Engineer: What surface does this minibinder cover on its target, a NADAR domain-containing protein from Agaricomycetes incertae sedis?

The target sequence is: MAAFIQNILVVLPGFSSAETTHHPSSTVGSGDPIYFFDSDKPYFEFTNFSDHIVEYHDLIYPTAEHLFQAFKFMDTDPALAERIRRLPTARMAQQEARKQAHRQRPDWLNVNVSMMDKVLKRKFSQHRSLRHMLRNTGSRELIEDSPIDSFWGIGSDGRGRNELGKALMRLREGLQARRRH

The 73-residue starting binder is: MSLFERAERAYQDYRKLPKGSEEANAALLDALDAIHKELKSGNASDRAKELLERAYRALMDKGDDRDDRRRRR

Predicted complex (target, then binder):
């Protein structure tokens, strides 16, 4: 019960997170890479599909995936963004956004990585257990082991861009820098 | 009607709807949105925290969200 309430830190006053001060780990790439993707394996929580709500502008998004997909439409088609937010599952949100891609903001391919950074910053700032998990990865490489997504993950041949893993490593570095202050 | 009373009403509406339906999910989000606003205003009653927990657990109980073969972004 207490851990559950802590997972919903977004609803507490001052949810911009309590500042902590620690000396950072500066070692990059130390240790074996962490591969994450599968819902039944460790580090599924790093995917947008994990059961972690994200608050944005006073609305609750059931998952990070709901928020990410809603960002495609939020400024230019807010009714569609709201429809996506209210879908029951992350998979449905993703499918609807894909179906409606012709309606998305025209600059999406220019901003998709920065919008993922924005989603992850909110997700991790709003869930203490996720911040602890990310910090505890130290400087290990984080790799989304998606068999089909070669942009966000590494794809089936392992040669994909891993942009989600890169975004998580950027967020981790930011958390470590804030601890120095 | 208070934000907490709005949240309670929305949660009771959820309980009357088919589990997993879009309507049930929308009712849970209505409850969570209202509870979020109440807690943000500094009203962190035990009743509000209990309702938040129930609504959050209900929102996360979806059944088919584990089909990894079809996930991509």
């Amino acid at each position: 019960m207490a851990a559950f309430i802590q997972n919903i830190l977004v609803v507490l006053p001052g949810f911009s997170s309590a500042e902590t001060t620690h000396h950072p780990s500066s070692t990059v790439g130390s240790g074996d890479p962490i591969y994450f993707f599968d819902s039944d394996k460790p580090y599924f929580e790093f995917t947008n599909f994990s059961d972690h709500i994200v608050e944005y502008h006073d609305l609750i998004y059931p998952t990070a995936e709901h928020l990410f997909q809603a960002f495609k439409f939020m400024d230019t088609d807010p009714a569609l963004a709201e429809r996506i937010r209210r879908l029951p599952t992350a998979r449905m949100a993703q499918q609807e956004a894909r179906k409606q891609a012709h309606r998305q903001r025209p600059d999406w391919l220019n901003v998709n990585v920065s919008m993922m950074d924005k989603v992850l910053k909110r997700k991790f700032s709003q869930h203490r257990s996720l911040r602890h998990m990310l910090r505890n990865t130290g400087s290990r490489e984080l790799i989304e082991d998606s068999p089909i997504d070669s942009f966000w993950g590494i794809g089936s041949d392992g040669r994909g861009r891993n942009e989600l893993g890169k975004a998580l490593m950027r967020l981790r570095e930011g958390l470590q820098a804030r601890r120095r202050h | 009607m208070s934000l907490f009373e709005r949240a309670e009403r929305a949660y009771q509406d959820y309980r009357k709807l088919p589990k997993g339906s879009e309507e049930a999910n929308a009712a849970l989000l209505d409850a969570l949105d209202a509870i979020h606003k109440e807690l943000k205003s500094g009203n962190a009653s035990d009743r509000a925290k209990e309702l938040l927990e129930r609504a959050y657990r209900a929102l996360m109980d979806k059944g088919d969200d584990r089909d990894d073969r079809r996930r991509r972004r």

Analyst: It covers a patch that runs from a hydrophobic N-terminal helix, across strands, to an arginine-bearing helix and the loop after it. Binder helix 2 lies over target I60, R86 and P88, while helix 3 meets target F4, I8 and I53. Both reach target P62, and a charged tail follows them. Every structure and binding effect discussed here is inferred by computation, not measured. Each round is compared with the reference, the best design so far.

Engineer: What does the binder substitution D30->L do?

Analyst: Predicted binding is about the same, so D30 stays. This helix 2 aspartate forms a salt bridge with target R86, which leucine only grazes. A new bridge appears between binder E22 and target R83, and may offset the loss.

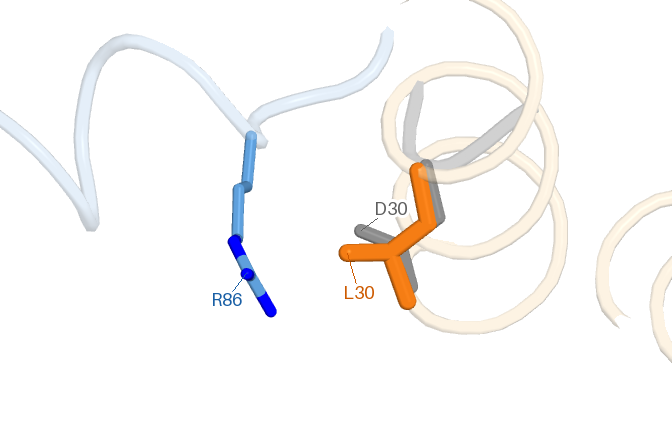
D30->L beside target R86, with the old side chain gray, the new one orange and target residues blue. These views use one predicted model apiece and draw its polar contacts as dashes; a bond that most other predictions lack is treated as absent in the text.

Engineer: And R57->K, in helix 3?

Analyst: No real change in affinity is expected, and R57 remains. Lysine rests against target F4, where arginine makes only glancing contact, but binder Y56 loses its hydrogen bond to the backbone of target D51.

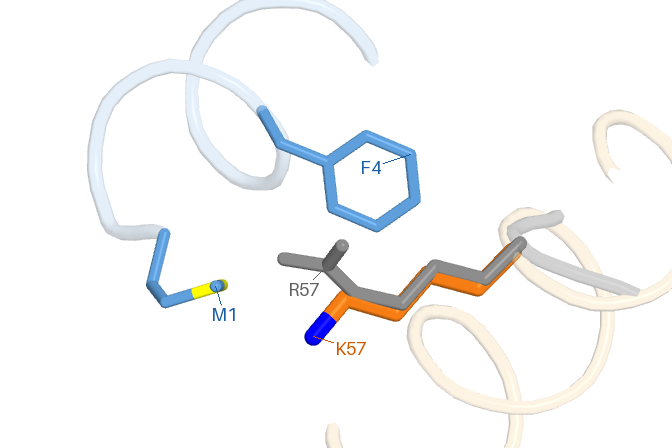
R57->K near target M1 and F4.

Engineer: How does L52->F fare?

Analyst: It is a predicted gain and becomes the reference. On helix 3, leucine lies against target I8, whereas phenylalanine meets target I5. Binder E50 also picks up target M1, while binder H36 leaves target D58. The larger ring plausibly fits the target's hydrophobic N-terminal region more fully.

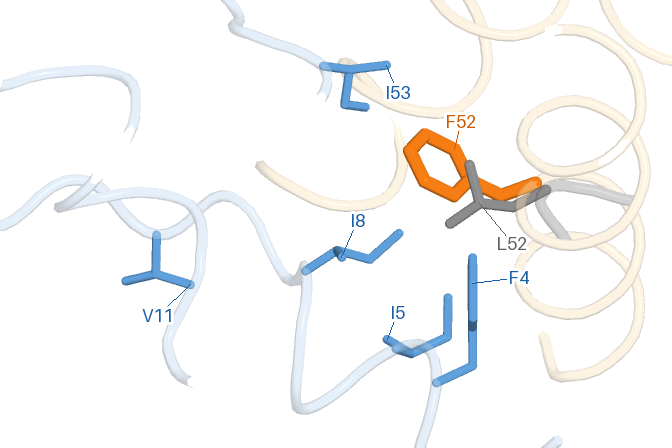
L52->F among target F4, I5, I8, V11 and I53.

Engineer: What about L32->A, in helix 2?

Analyst: That is predicted to weaken binding, so L32 is kept. Alanine still touches target I60, but a methyl group offers much less hydrophobic surface, which is a likely cause. Binder L59 also loses contact with target P62, and the tail gives up links to target Q94 and D149.

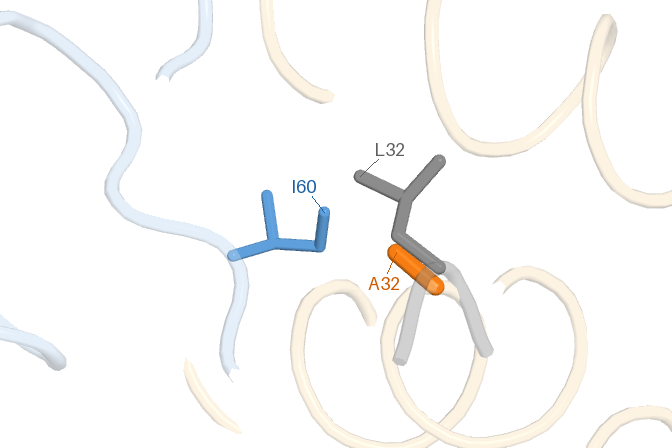
L32->A next to target I60.

Engineer: In the tail, what comes of R72->S?

Analyst: Expected affinity holds level, and the substitution is not adopted. Arginine lies against target I148 and hydrogen-bonds through its own backbone to target Q94 and R98. Serine keeps the Q94 bond and adds one to target D149, which loses its salt bridge with binder R73. It looks like an even trade.

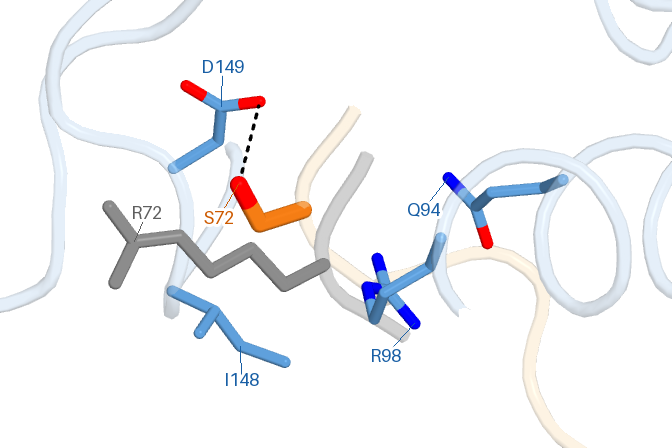
R72->S with target Q94, R98, I148 and D149.

Engineer: Back in helix 3, what about L59->V?

Analyst: This variant is expected to be a weaker binder, and L59 stays. Both side chains contact target P62, but binder L29 loses its packing against target I60, even as binder E22 gains target L87. Valine is shorter and less suited to helices, so it may disturb how the two helices sit together on this patch.

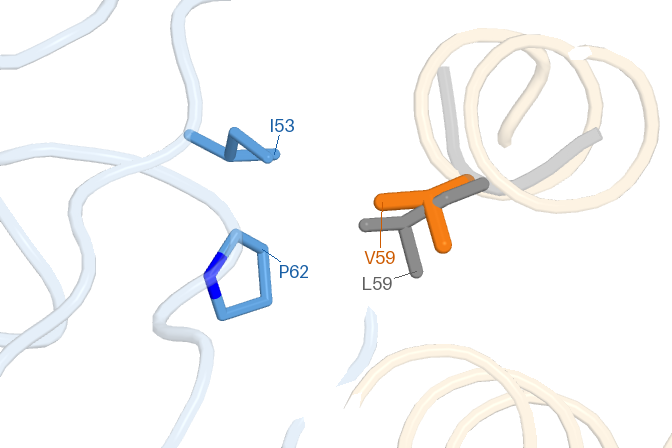
L59->V beside target I53 and P62.

Engineer: What happens with R66->F?

Analyst: Modelled binding is essentially unchanged, so the reference stands. The tail arginine's salt bridge with target D51 gives way to a faint phenylalanine contact with target T89. The pose shifts, and links to target M1, Q94 and D149 drop away. The contacts do not explain why this costs so little.

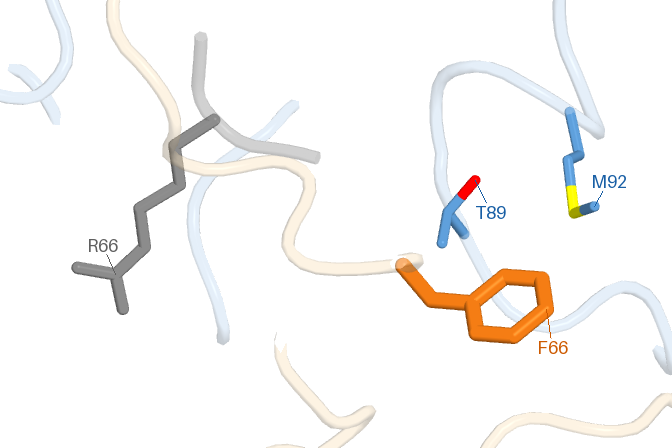
R66->F near target T89 and M92, with the old binder laid onto the new pose.

Engineer: And D33->N, in helix 2?

Analyst: It is expected to enhance affinity, and joins F52 in the reference. Asparagine gives up the salt bridge with target R85 but keeps the contact with target L59 and the hydrogen bond to the backbone of target I60. It also packs against I60. A neutral amide is probably easier to bury beside these hydrophobic residues than a carboxylate. Elsewhere, binder R73 loses its bridge to target D149.

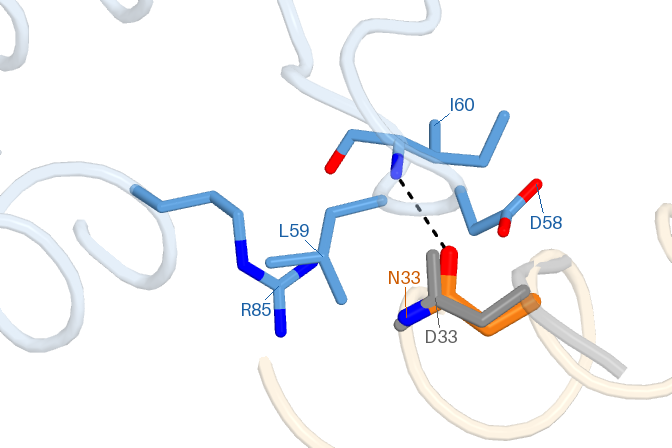
D33->N with target D58, L59, I60 and R85.

Engineer: Does M60->Q change anything?

Analyst: Neither a gain nor a loss is predicted, so M60 remains. Both residues reach from helix 3 to target D51, and glutamine adds a hydrogen bond to its backbone. However, binder L39 and F52 lose contact with target I5 and L9, respectively, which may cancel any benefit.

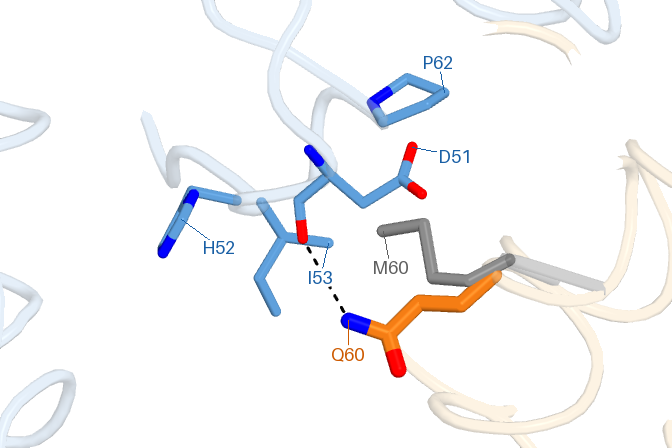
M60->Q among target D51, H52, I53 and P62.

Engineer: How does the round with N25->T turn out?

Analyst: Threonine is predicted to strengthen binding and is carried forward. In helix 2, asparagine hydrogen-bonds to the backbone of target R86 and L87 and rests on target P88. Threonine drops those bonds and nestles against R86 and P88, while binder E22 gains contact with L87. Compact packing may be worth more here than hydrogen bonds that compete with water.

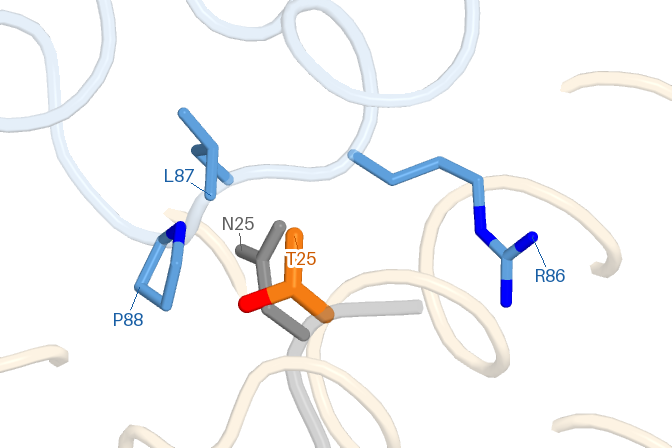
N25->T beside target R86, L87 and P88.

Engineer: What does R72->S do on this reference?

Analyst: Again it leaves predicted affinity about where it is, and R72 stays. Arginine now only skims the target, whereas serine touches target I148 and makes backbone hydrogen bonds to target Q94 and R98. Against that, binder E22 loses its bridge to target R83, and binder H36 leaves target L9.

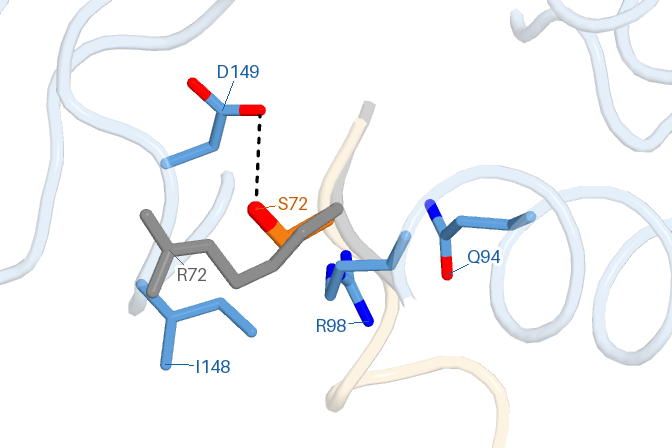
R72->S near target Q94, R98, I148 and D149.

Engineer: And R69->Y?

Analyst: The prediction is a tie, so R69 is retained. This tail arginine just brushes target F37, and tyrosine finds no lasting contact, so little is exchanged.

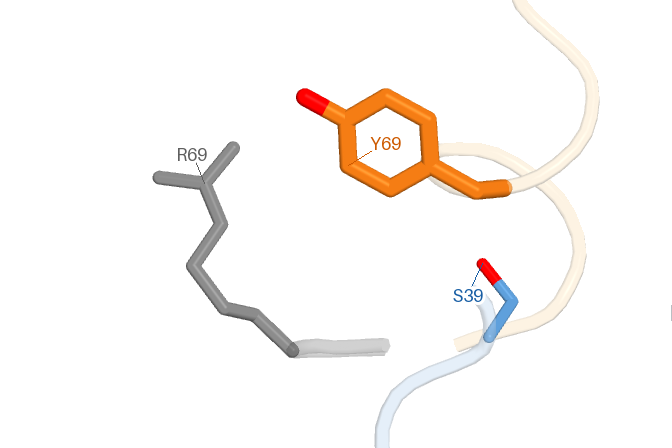
R69->Y near target S39, with the old binder laid onto the new pose.

Engineer: What about D65->N?

Analyst: Binding is expected to be similar, and D65 stays. The loop aspartate lightly touches target T89 and R91, while asparagine has no steady partner. Binder D68 gains contact with target R91, and binder H36 loses target L9.

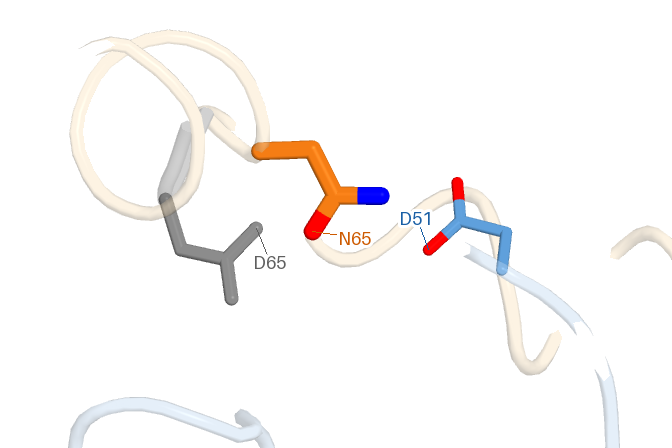
D65->N near target D51, with the old binder superimposed on the new pose.

Engineer: How does K62->W compare?

Analyst: It gives a predicted loss, so K62 is kept. From the loop after helix 3, lysine lies along target P88 and T89, while tryptophan holds only P88. The rigid, bulky ring may follow this target loop less well than a flexible chain. A salt bridge gained between binder R66 and target D51 does not make up the difference.

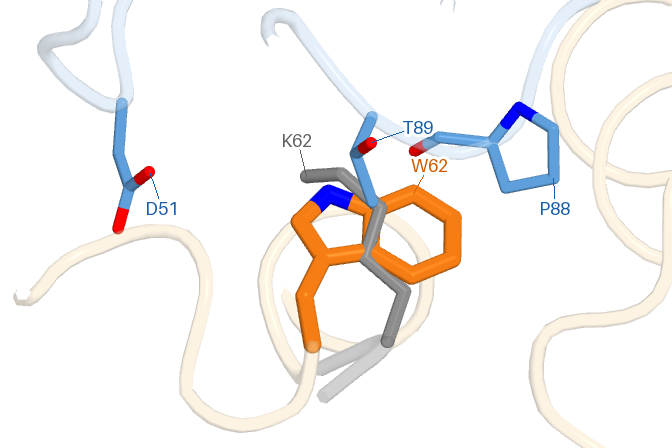
K62->W with target D51, P88 and T89.

Engineer: What is the effect of R73->Y?

Analyst: Computed affinity hardly moves, and the reference is unchanged. The terminal arginine grazes target D149, and tyrosine is just as loosely placed by target P147 and I148.

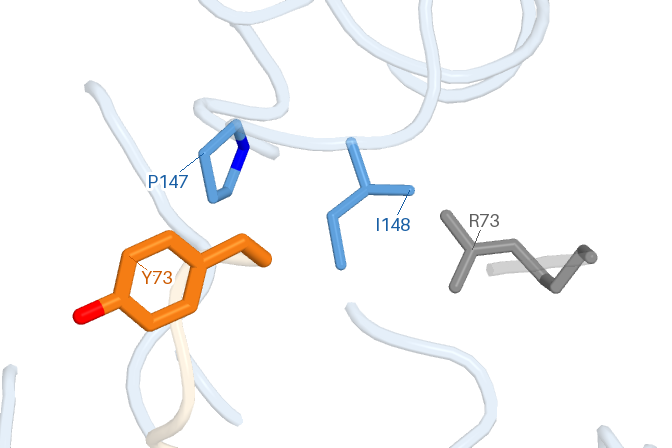
R73->Y near target P147 and I148, with the old binder laid onto the new pose.

Engineer: And G20->I, in the loop before helix 2?

Analyst: That is expected to reduce affinity sharply, so G20 stays. Glycine scarcely reaches target P88. Isoleucine presses against it, but the binder adopts a different pose. The original arrangement may lack room for a branched side chain, or the loop may need glycine's backbone freedom.

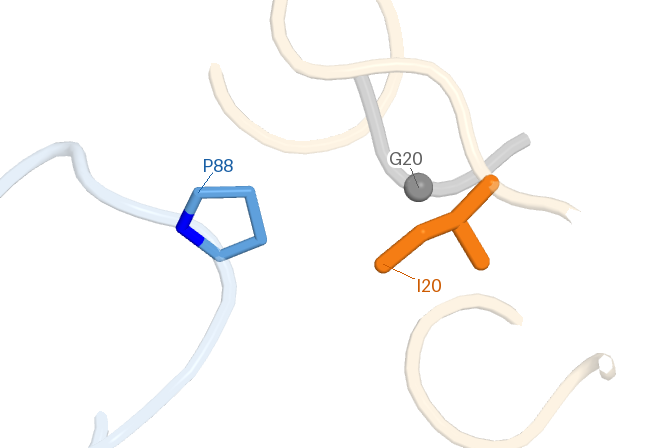
G20->I next to target P88.

Engineer: What does R69->V do?

Analyst: It makes no appreciable difference to predicted binding and is not kept. Like tyrosine, valine replaces arginine's faint touch on target F37 with no stable contact, suggesting that this position contributes little.

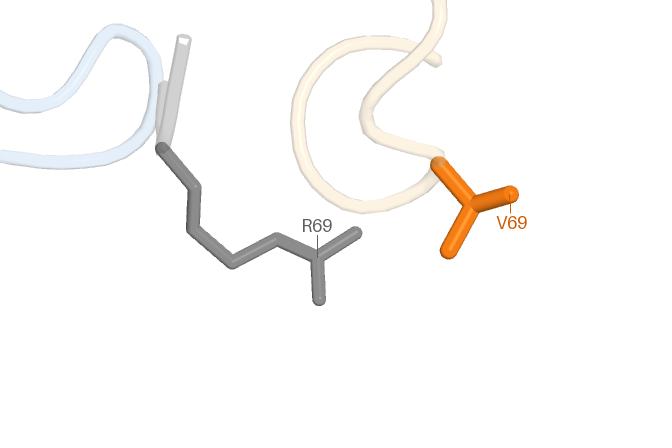
R69->V, with the old binder laid onto the new pose and no target residue close enough to draw.

Engineer: Which design is best overall?

Analyst: The one carrying L52->F + D33->N + N25->T. It is expected to be a far stronger binder than the start, and its interface is predicted with confidence.

Its sequence is: MSLFERAERAYQDYRKLPKGSEEATAALLDALNAIHKELKSGNASDRAKELFERAYRALMDKGDDRDDRRRRR

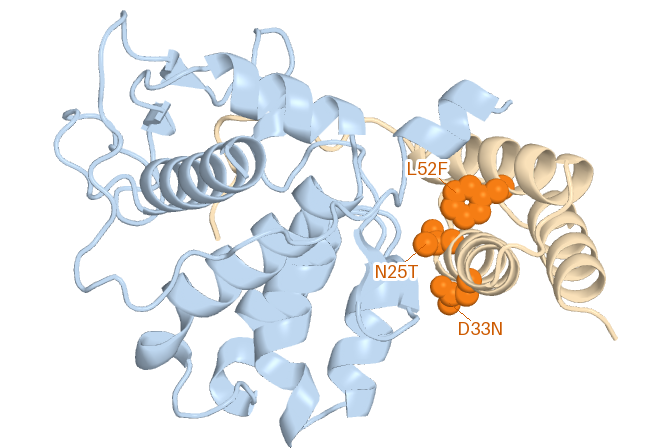
The whole final complex, with the target pale blue, the binder pale orange and the side chains that differ from the start as orange spheres.

Engineer: So what does this target want from a binder?

Analyst: The predictions favor close, largely hydrophobic packing from two helices. On helix 3, they prefer an aromatic ring at binder position 52, which in the final model meets target I5, L9 and I53. In the middle, they favor leucine at binder positions 32 and 59, covering target I60 and P62. Along helix 2, they favor a neutral amide at position 33, bonded to the backbone of target I60, and a compact threonine at position 25 against target R86 and P88.

Other modelled contacts support these, although no substitution tests them. Binder Y56 lies against target F4, I8 and I53, binder L29 spans target I60, P62 and R86, and binder E22 and K40 form salt bridges with target R83 and D58, respectively.

The predictions argue against shortening the leucines at binder positions 32 and 59, and against adding bulk beside target P88, where binder G20 and K62 are preferred. Substitutions in the charged tail bring no predicted gain. Nor should every polar contact be protected: two of the three retained substitutions give up a salt bridge or hydrogen bonds while adding packing.